# Minibinder design against the TRM10-type domain of a tRNA methyltransferase

The target is the SAM-dependent MTase TRM10-type domain of tRNA (guanine(9)-N1)-methyltransferase from Eremothecium gossypii.

Target sequence: TPRVNVNQKDSGIKVIIDCAFDELMNEKEIVSLSTQITRAYSANKRENHFADVKVTSFNKRLKERFDCGLKGANYDAWKHFEFTDESALPTTNAVYLTADTDETLETLEPGTTYIVGGIVDKNRHKALCYNKAKELGIPTRRLPIGEYIKLCGRKVLTTTHVIQIMLRYFDNHDWKEAFESVLPARKLAE

Starting binder: EMNLYRVMLDIFDTIEPNDEEDRRKKRLLRRARNTTDPDEAERIFDEFLDFYLAVLEREGDGNYQ

The two are predicted to dock like this:
């Protein structure tokens, strides 16, 4: 598999990884989040489409991890992937993705920003991202996983999976194929 | 330049692989320690990231979607 896909097309979407939850994670969870973000960058440079990704609230132990433990990754040079200590989130042309809403996402729309919660917590903080989005007045939607495939086991996705699914959607605008191509076989019902 | 082997050891410390995963972990670590080719090192890291995510998913460690 090529390490960089020189023939990528711009999906036209923006993705924010909202990392404003540093104090809710232990040290191992911070390492896990940083690893998932690194893998998401790997996907964003290899998939057929890329998004413009921004990691926000990048200022505490997560930043220290990238500056020290992952210094050689040179995250400052990552193409289509920006890091900022600013915490502000867009409230227009934006959707906060969360499993805690009844409203499903039907399509990904160029020009729209999709916000993903940057937290690893084994679902200890119920409705955290949903409540934040409601407080800020940002519309919420969930990925339409159950509408297109039958999941086996736990219905928990990594930050990497969420981003990878969104990028795969643009290959043929087919949620089912996006889910099936990203999720491991054991999660797929047959 | 990133020290691939040490970065992988750091990250592996956050998971508890089962017997099959432990054998794959050891193989990946051995390859990382022995590689002198930057292109192979990057491929090893990518394989490692995929492996790490698979273990996280088996352990039930996930984020909101």
């Amino acid at each position: 598999t090529p390490r960089v896909n020189v023939n990528q097309k711009d999906s036209g979407i923006k993705v924010i990884i909202d990392c404003a939850f540093d104090e809710l994670m232990n040290e191992k969870e911070i390492v896990s989040l940083s690893t998932q973000i690194t893998r998401a960058y790997s996907a964003n440079k290899r998939e057929n489409h890329f998004a413009d990704v921004k990691v926000t609230s990048f200022n505490k132990r997560l930043k220290e991890r990238f500056d020290c433990g992952l210094k050689g990754a040179n995250y400052d040079a990552w193409k289509h992937f920006e890091f900022t200590d600013e915490s502000a989130l867009p409230t227009t042309n934006a959707v906060y993705l969360t499993a805690d809403t009844d409203e499903t996402l039907e399509t990904l729309e160029p020009g729209t920003t999709y916000i993903v919660g940057g937290i690893v917590d084994k679902n200890r903080h119920k409705a955290l991202c949903y409540n934040k989005a409601k407080e800020l007045g940002i519309p919420t939607r969930r990925l339409p996983i159950g509408e297109y495939i039958k999941l086996c086991g736990r219905k928990v996705l990594t930050t990497t999976h969420v981003i990878q699914i969104m990028l795969r959607y643009f290959d043929n605008h087919d949620w089912k194929e996006a889910f099936e191509s990203v999720l491991p076989a054991r999660k797929l019902a047959e | 330049e990133m020290n691939l082997y040490r970065v992988m050891l750091d990250i592996f410390d956050t998971i508890e692989p089962n017997d099959e995963e432990d054998r794959r972990k050891k193989r990946l670590l051995r390859r990382a320690r022995n590689t002198t080719d930057p292109d192979e090192a990057e491929r090893i890291f990518d394989e490692f990231l995929d492996f790490y995510l698979a273990v996280l998913e088996r352990e039930g460690d996930g984020n909101y979607q």

All structures and binding outcomes here are a model's predictions, and none has been measured experimentally.

## Round 1: P38E + D39E + D46G + A54G

All four sites lie in binder helix 3. Pro38 and Asp39 have no lasting target contact, Asp46 hydrogen-bonds to target Ser42 and pairs with target Arg46, and the Ala54 backbone bonds to target Arg186.

Predicted affinity falls sharply, and the model cannot place the binder reliably. Two glycines may destabilize the helix, though no mutation is tested alone.

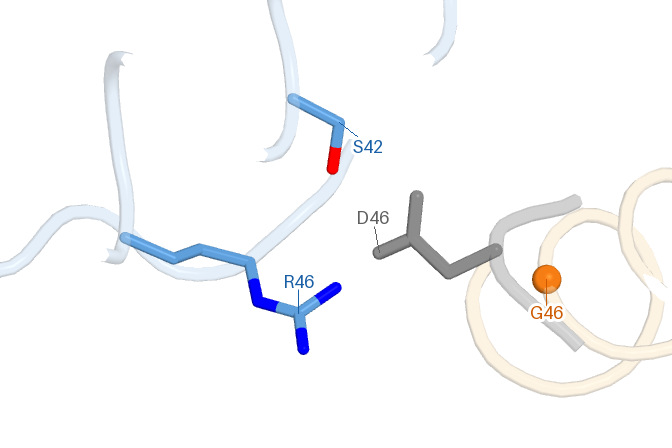
D46G beside target Ser42 and Arg46, with the old side chain in gray, the new one in orange and target residues in blue. Each close-up shows one of several predicted models, with close polar atoms joined by dashes; the text goes by what most predictions agree on, which may be fewer bonds.

## Round 2: N63S

Asn63, in the binder's tail, hydrogen-bonds to target Thr159 and the backbones of target Ile119 and Leu157.

Predicted affinity holds about level, and the starting binder remains the best design so far. Serine loses the Ile119 contact but keeps bonds to Leu157 and Thr159, so a small polar side chain seems sufficient.

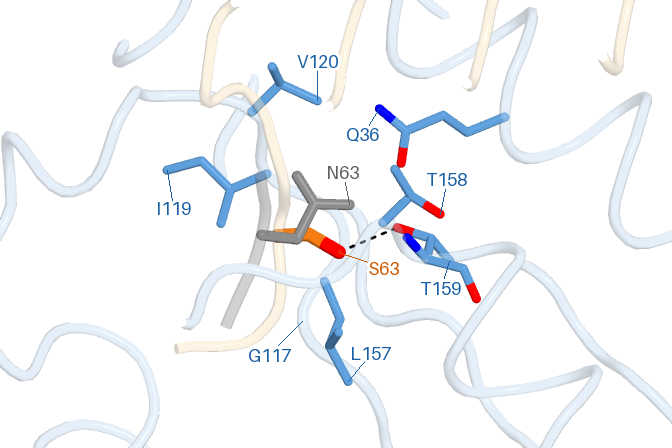
N63S among target Ile119, Leu157 and Thr159.

## Round 3: D61L

Binder Asp61, also in the tail, forms a salt bridge with target Lys122.

The variant is less likely to bind, by the model. Leucine rests against target Lys28 and Lys122, while binder helix 1 loses contacts with target Lys28, Thr35 and Arg65. Leucine's packing apparently does not repay the lost charge pair and this rearrangement.

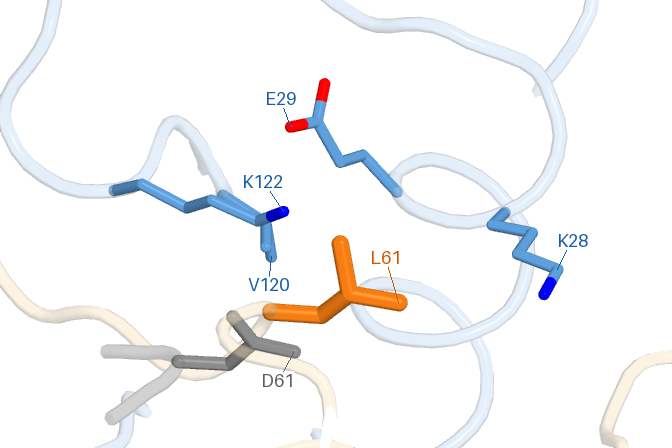
D61L near target Lys28 and Lys122.

## Round 4: N63L

This mutation puts a nonpolar side chain where binder Asn63 bonds to target Ile119, Leu157 and Thr159.

Predicted affinity falls. Leucine only grazes the site and makes none of those bonds. Since serine is tolerated, hydrogen bonding probably matters more here than bulk.

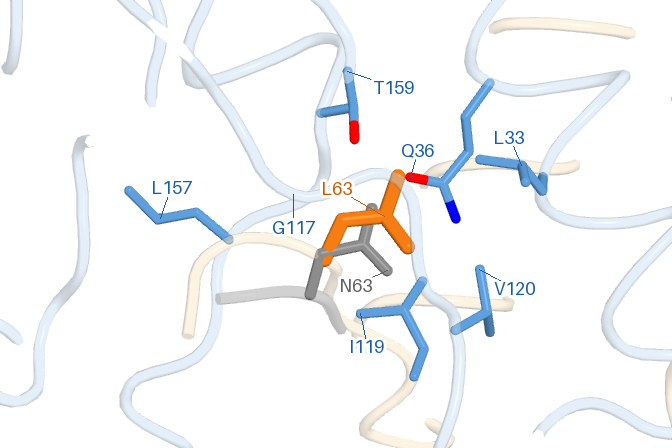
N63L among target Ile119, Leu157 and Thr159.

## Round 5: Y52R + N63F + Y64R + Q65N

Binder Tyr52 lies against target Ser32 and Thr35. In the tail, Asn63 makes its hydrogen bonds, Tyr64 brushes target Val162, and Gln65 bonds backbone to backbone with target Ala99.

Binding becomes much less likely, by the model, with no dependable binding mode. Losing the polar side chain at 63 may contribute, but the four effects cannot be separated.

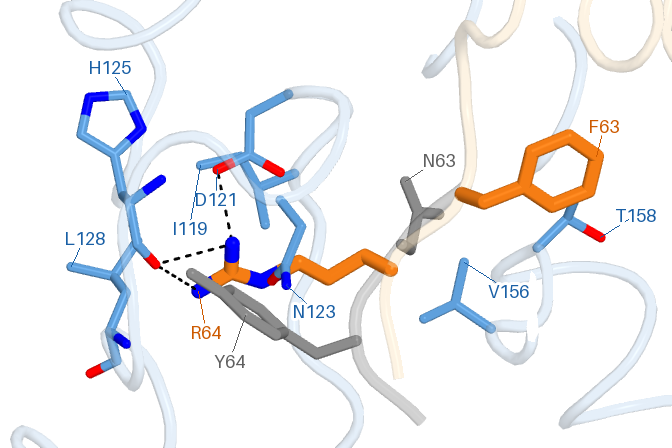
N63F + Y64R near target Ile119, Asp121 and Val156.

## Round 6: E42A

Glu42, in binder helix 3, leans on target Arg3 and forms a salt bridge with target Lys45.

Predicted affinity falls steeply, and the binder's placement becomes uncertain. Alanine has neither glutamate's reach nor its charge, suggesting that this acid anchors the helix to a basic patch.

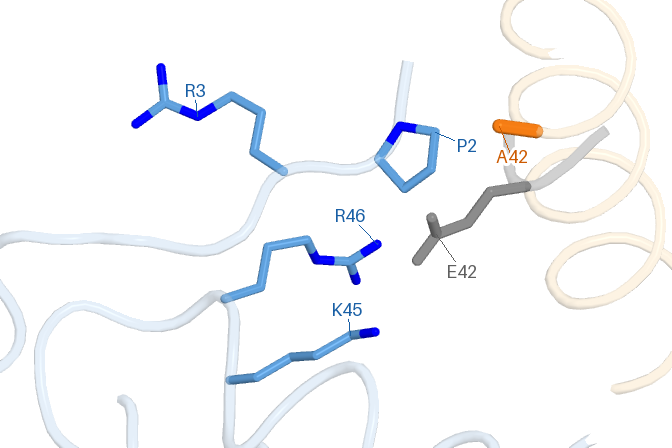
E42A beside target Arg3, Lys45 and Arg46.

## Round 7: L49E

Leu49, in binder helix 3, sits against target Thr38 and Arg39.

The model rates binding less likely and settles on no clear arrangement. Despite the nearby arginine, the site probably needs leucine's nonpolar shape, and burying a carboxylate is costly.

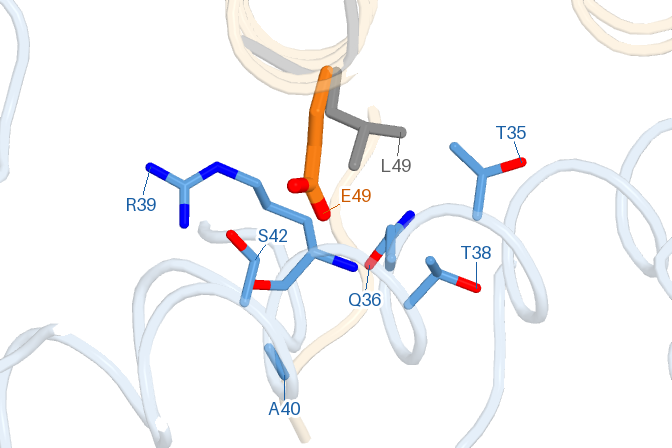
L49E, overlaid on the earlier design's pose, near target Thr38 and Arg39.

## Round 8: E1N + D10Q + Y52H + G62V

Binder Glu1 has no lasting contact, Asp10 in helix 1 pairs with target Arg65, Tyr52 covers target Ser32 and Thr35, and Gly62 skims target Asp121 and Lys122.

Predicted affinity falls. Gln10 touches target Gly69 instead of Arg65, His52 hydrogen-bonds to Thr35, and Val62 bonds to the Asp121 backbone. The lost salt bridge could contribute, as could a shift that brings binder Asp61 near the like-charged target Glu29.

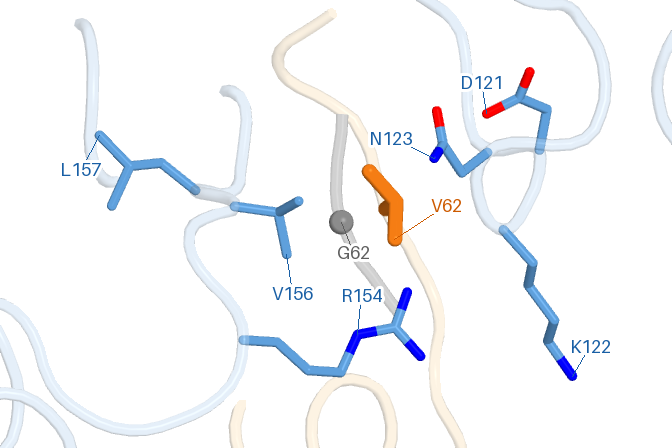
G62V near target Asp121, Lys122 and Asn123.

## Round 9: Y64V

Tyr64, in the binder's tail, makes only glancing contact with target Val162.

This variant is less likely to bind, by the model. Valine nestles against target Val116, Leu157, Thr158 and Val162, but binder Asn63 trades its bond to target Thr159 for one to target Asp121. The added packing may come at the expense of that neighbor's fit.

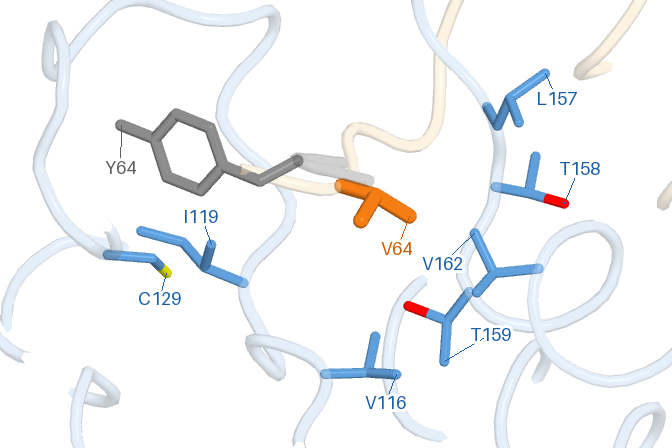
Y64V among target Val116, Leu157, Thr158 and Val162.

## Round 10: D13E + P38M + D50E + E57V

Binder Asp13 grazes target Lys28, Pro38 has no lasting contact, and Asp50 pairs with target Arg39. Glu57, late in helix 3, touches target His161 and Pro184 and forms salt bridges with target Arg186 and Lys187.

Predicted affinity falls. Glu13 and Met38 add no firm contact, Glu50 keeps the salt bridge, and Val57 reaches only Lys187. A short side chain at 57 is a plausible cause, though it is not isolated.

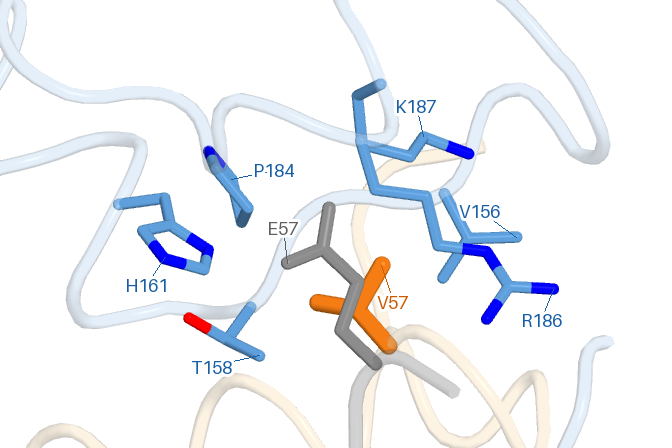
E57V near target His161, Pro184, Arg186 and Lys187.

## Round 11: D10P + E42S + L49K + E57K

Binder Asp10, Glu42 and Glu57 pair with target Arg65, Lys45 and Arg186/Lys187, respectively, while Leu49 meets target Thr38 and Arg39.

Binding is far less likely, by the model, and no convincing complex forms. Removing three acids and adding two lysines probably clashes with this basic surface, and proline may disrupt helix 1.

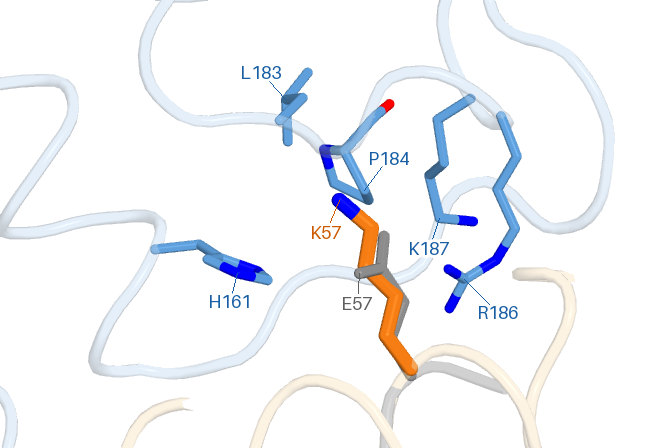
E57K, overlaid on the earlier design's pose, near target Arg186 and Lys187.

## Round 12: E1V + T14V + L49I + L53F

Binder Glu1 has no steady partner, and Thr14 touches target Lys28 and Val31. Leu49 contacts target Thr38 and Arg39, and Leu53 fits against target Arg39, Thr158 and Thr160.

Predicted affinity falls heavily, leaving the binder's position unresolved. Both leucine sites stay hydrophobic, so shape may matter there, although the other two mutations could contribute.

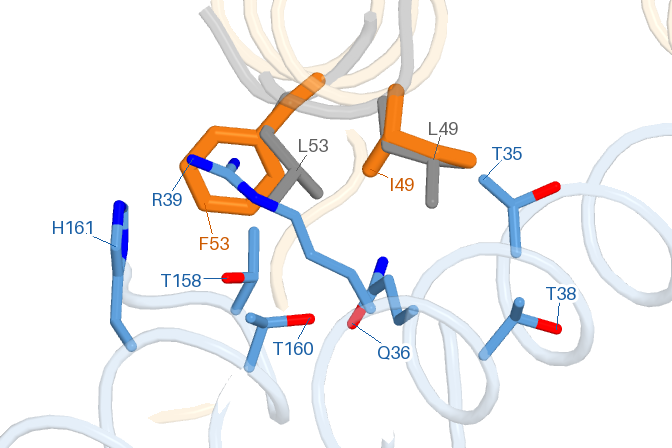
L49I + L53F near target Thr38, Arg39, Thr158 and Thr160.

## Round 13: M2L

Met2, at the binder's N-terminus, makes no consistent target contact.

The model finds binding less likely. Leucine gains a contact with target Gly72, which does not explain the decline.

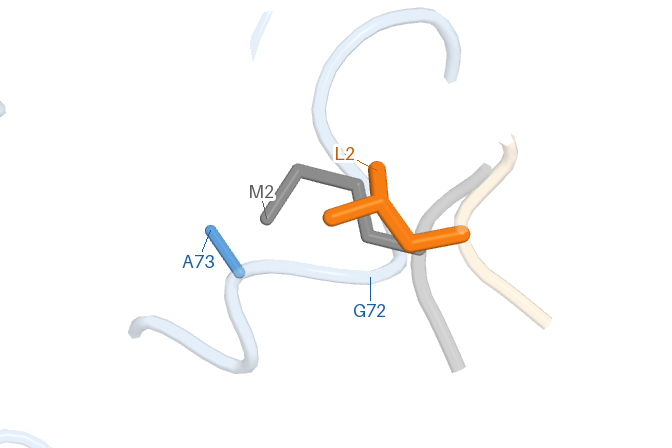
M2L beside target Gly72 and Ala73.

## Round 14: L49F + Y52F + R58M + Y64F

Binder Leu49 and Tyr52 lie along the target helix spanning Ser32 to Arg39. Arg58 and Tyr64 lightly touch target Arg186 and Val162, respectively.

Predicted affinity falls a long way, with no trustworthy placement. Phenylalanine may be too bulky at 49, but the loss of two tyrosine hydroxyls and an arginine clouds that inference.

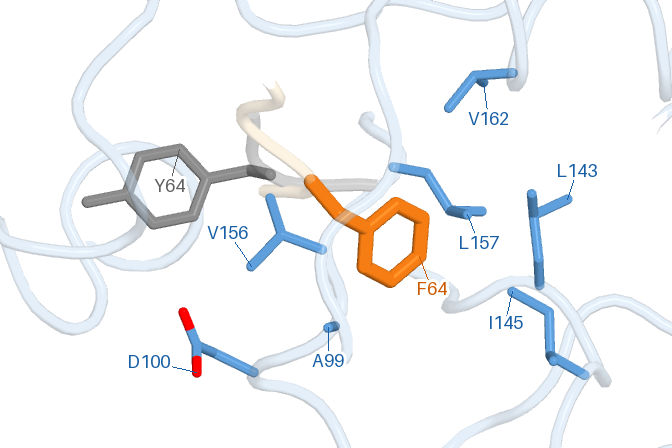
Y64F near target Val156, Leu157 and Val162.

## Round 15: R43E

Arg43, next to Glu42 in binder helix 3, has no lasting target contact.

Predicted affinity rises, and R43E is carried forward in the best design so far. Glutamate only brushes target Thr1 and Arg3, while binder Gln65 gains contact with target Cys129. Reversing the charge probably suits the nearby basic patch even without a salt bridge.

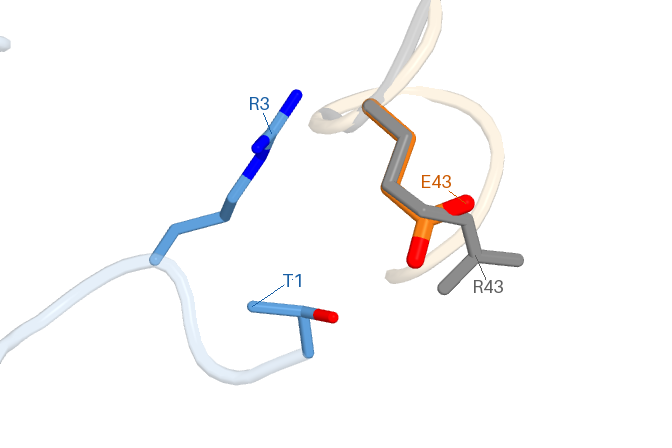
R43E near target Thr1 and Arg3.

## Round 16: D10I + E57A + D61W + G62W

In the R43E background, binder Asp10 pairs with target Arg65, and Glu57 hydrogen-bonds to target His161 and touches target Pro184. Asp61 pairs with target Lys122, which Gly62 skims.

The variant is much less likely to bind, by the model. Ile10 and Ala57 make only faint contact. Both tryptophans pack around Lys122, but binder Asn63 loses its bonds to target Ile119 and Leu157, suggesting that the added bulk displaces the tail.

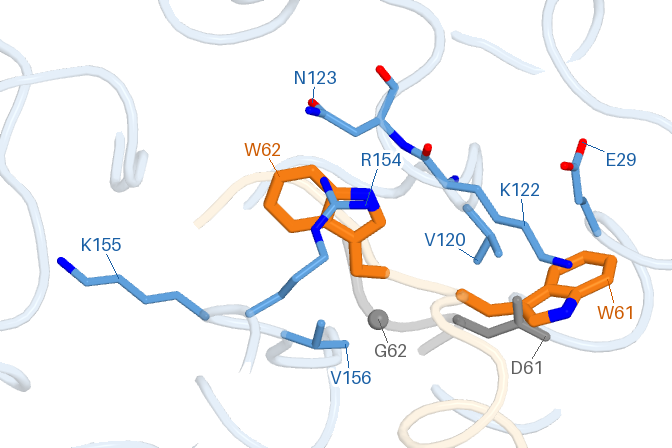
D61W + G62W near target Glu29, Lys122 and Asn123.

## Round 17: D10H + E42Q + E57K + E59Q

Binder Asp10 and Glu42 pair with target Arg65 and Lys45, Glu57 bonds to target His161, and Glu59 grazes target Arg154.

Predicted affinity falls markedly, and the model finds no reliable fit. Four acids are lost, including Glu42, so a charge mismatch is the likely reason.

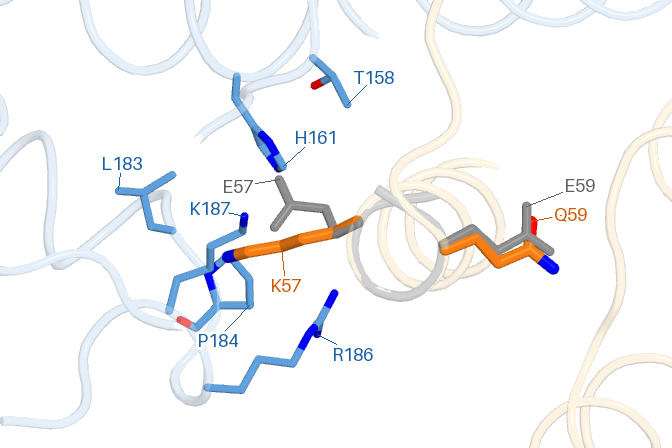
E57K + E59Q, overlaid on the earlier design's pose, near target His161, Arg186 and Lys187.

## Round 18: D10E + D46I + E57M + D61Y

Binder Asp10 and Asp61 pair with target Arg65 and Lys122, while Asp46 and Glu57 hydrogen-bond to target Ser42 and His161.

Predicted affinity rises greatly, and all four mutations are kept. Glu10 preserves its salt bridge, and Ile46 lies against target Arg46. Met57 reaches target Leu157, Thr158, Pro184 and Lys187, and Tyr61 spreads over target Glu29, Val120, Asp121 and Lys122. Binder Leu53 and Ala54 also gain contacts, although Asn63 loses its bond to target Ile119. Broader packing probably outweighs the lost polar contacts, but no single mutation can be credited.

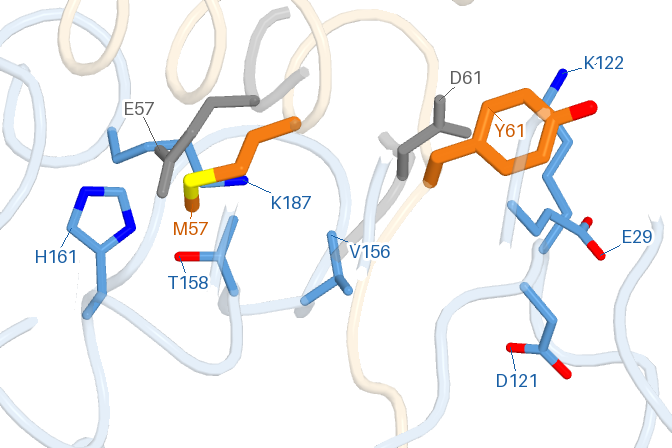
E57M + D61Y near target Glu29, Lys122, Thr158 and Lys187.

## The resulting design

The best design overall carries D10E + R43E + D46I + E57M + D61Y. Its predicted affinity is far above the starting binder's, and its interface is modelled with confidence.

Final binder: EMNLYRVMLEIFDTIEPNDEEDRRKKRLLRRARNTTDPDEAEEIFIEFLDFYLAVLMREGYGNYQ

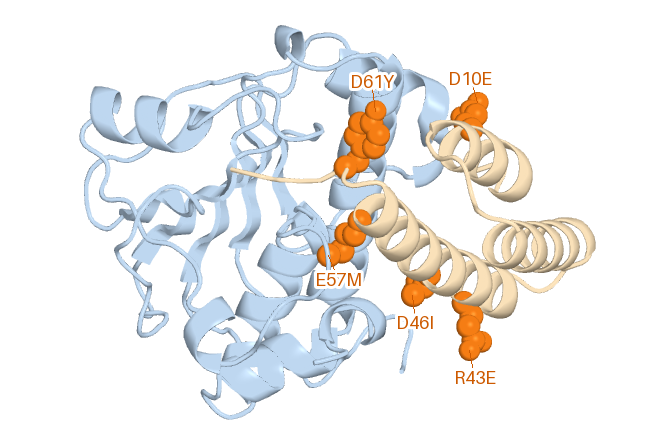
The final complex, with the target in pale blue, the binder in pale orange and the changed side chains as orange spheres.

## What this target wants

The predictions favor acids facing the target's basic residues: binder Glu42 at target Lys45 and Arg46, with Glu43 nearby. The final design also pairs binder Glu10 with target Arg65 and binder Asp50 with target Arg39.

Binder helix 3 carries the central packing through Leu49, Tyr52 and Leu53, and every variant replacing one of them is predicted to bind less well. Ile46, a long nonpolar Met57 and an aromatic Tyr61 are favored as a set alongside Glu10, so not every acid is needed. In the tail, the model prefers a small hydrogen-bonding residue at 63, Asn or Ser, near target Leu157 and Thr159, and tyrosine over valine at 64.

The predictions argue against removing the acid at 42, putting a charge at 49 or placing a hydrophobic residue at 63. Combinations with glycines in helix 3, a short or basic residue at 57, or a bulkier residue at 62 also fare poorly. Extra contacts do not ensure higher predicted affinity, especially when they disturb the tail's hydrogen bonds.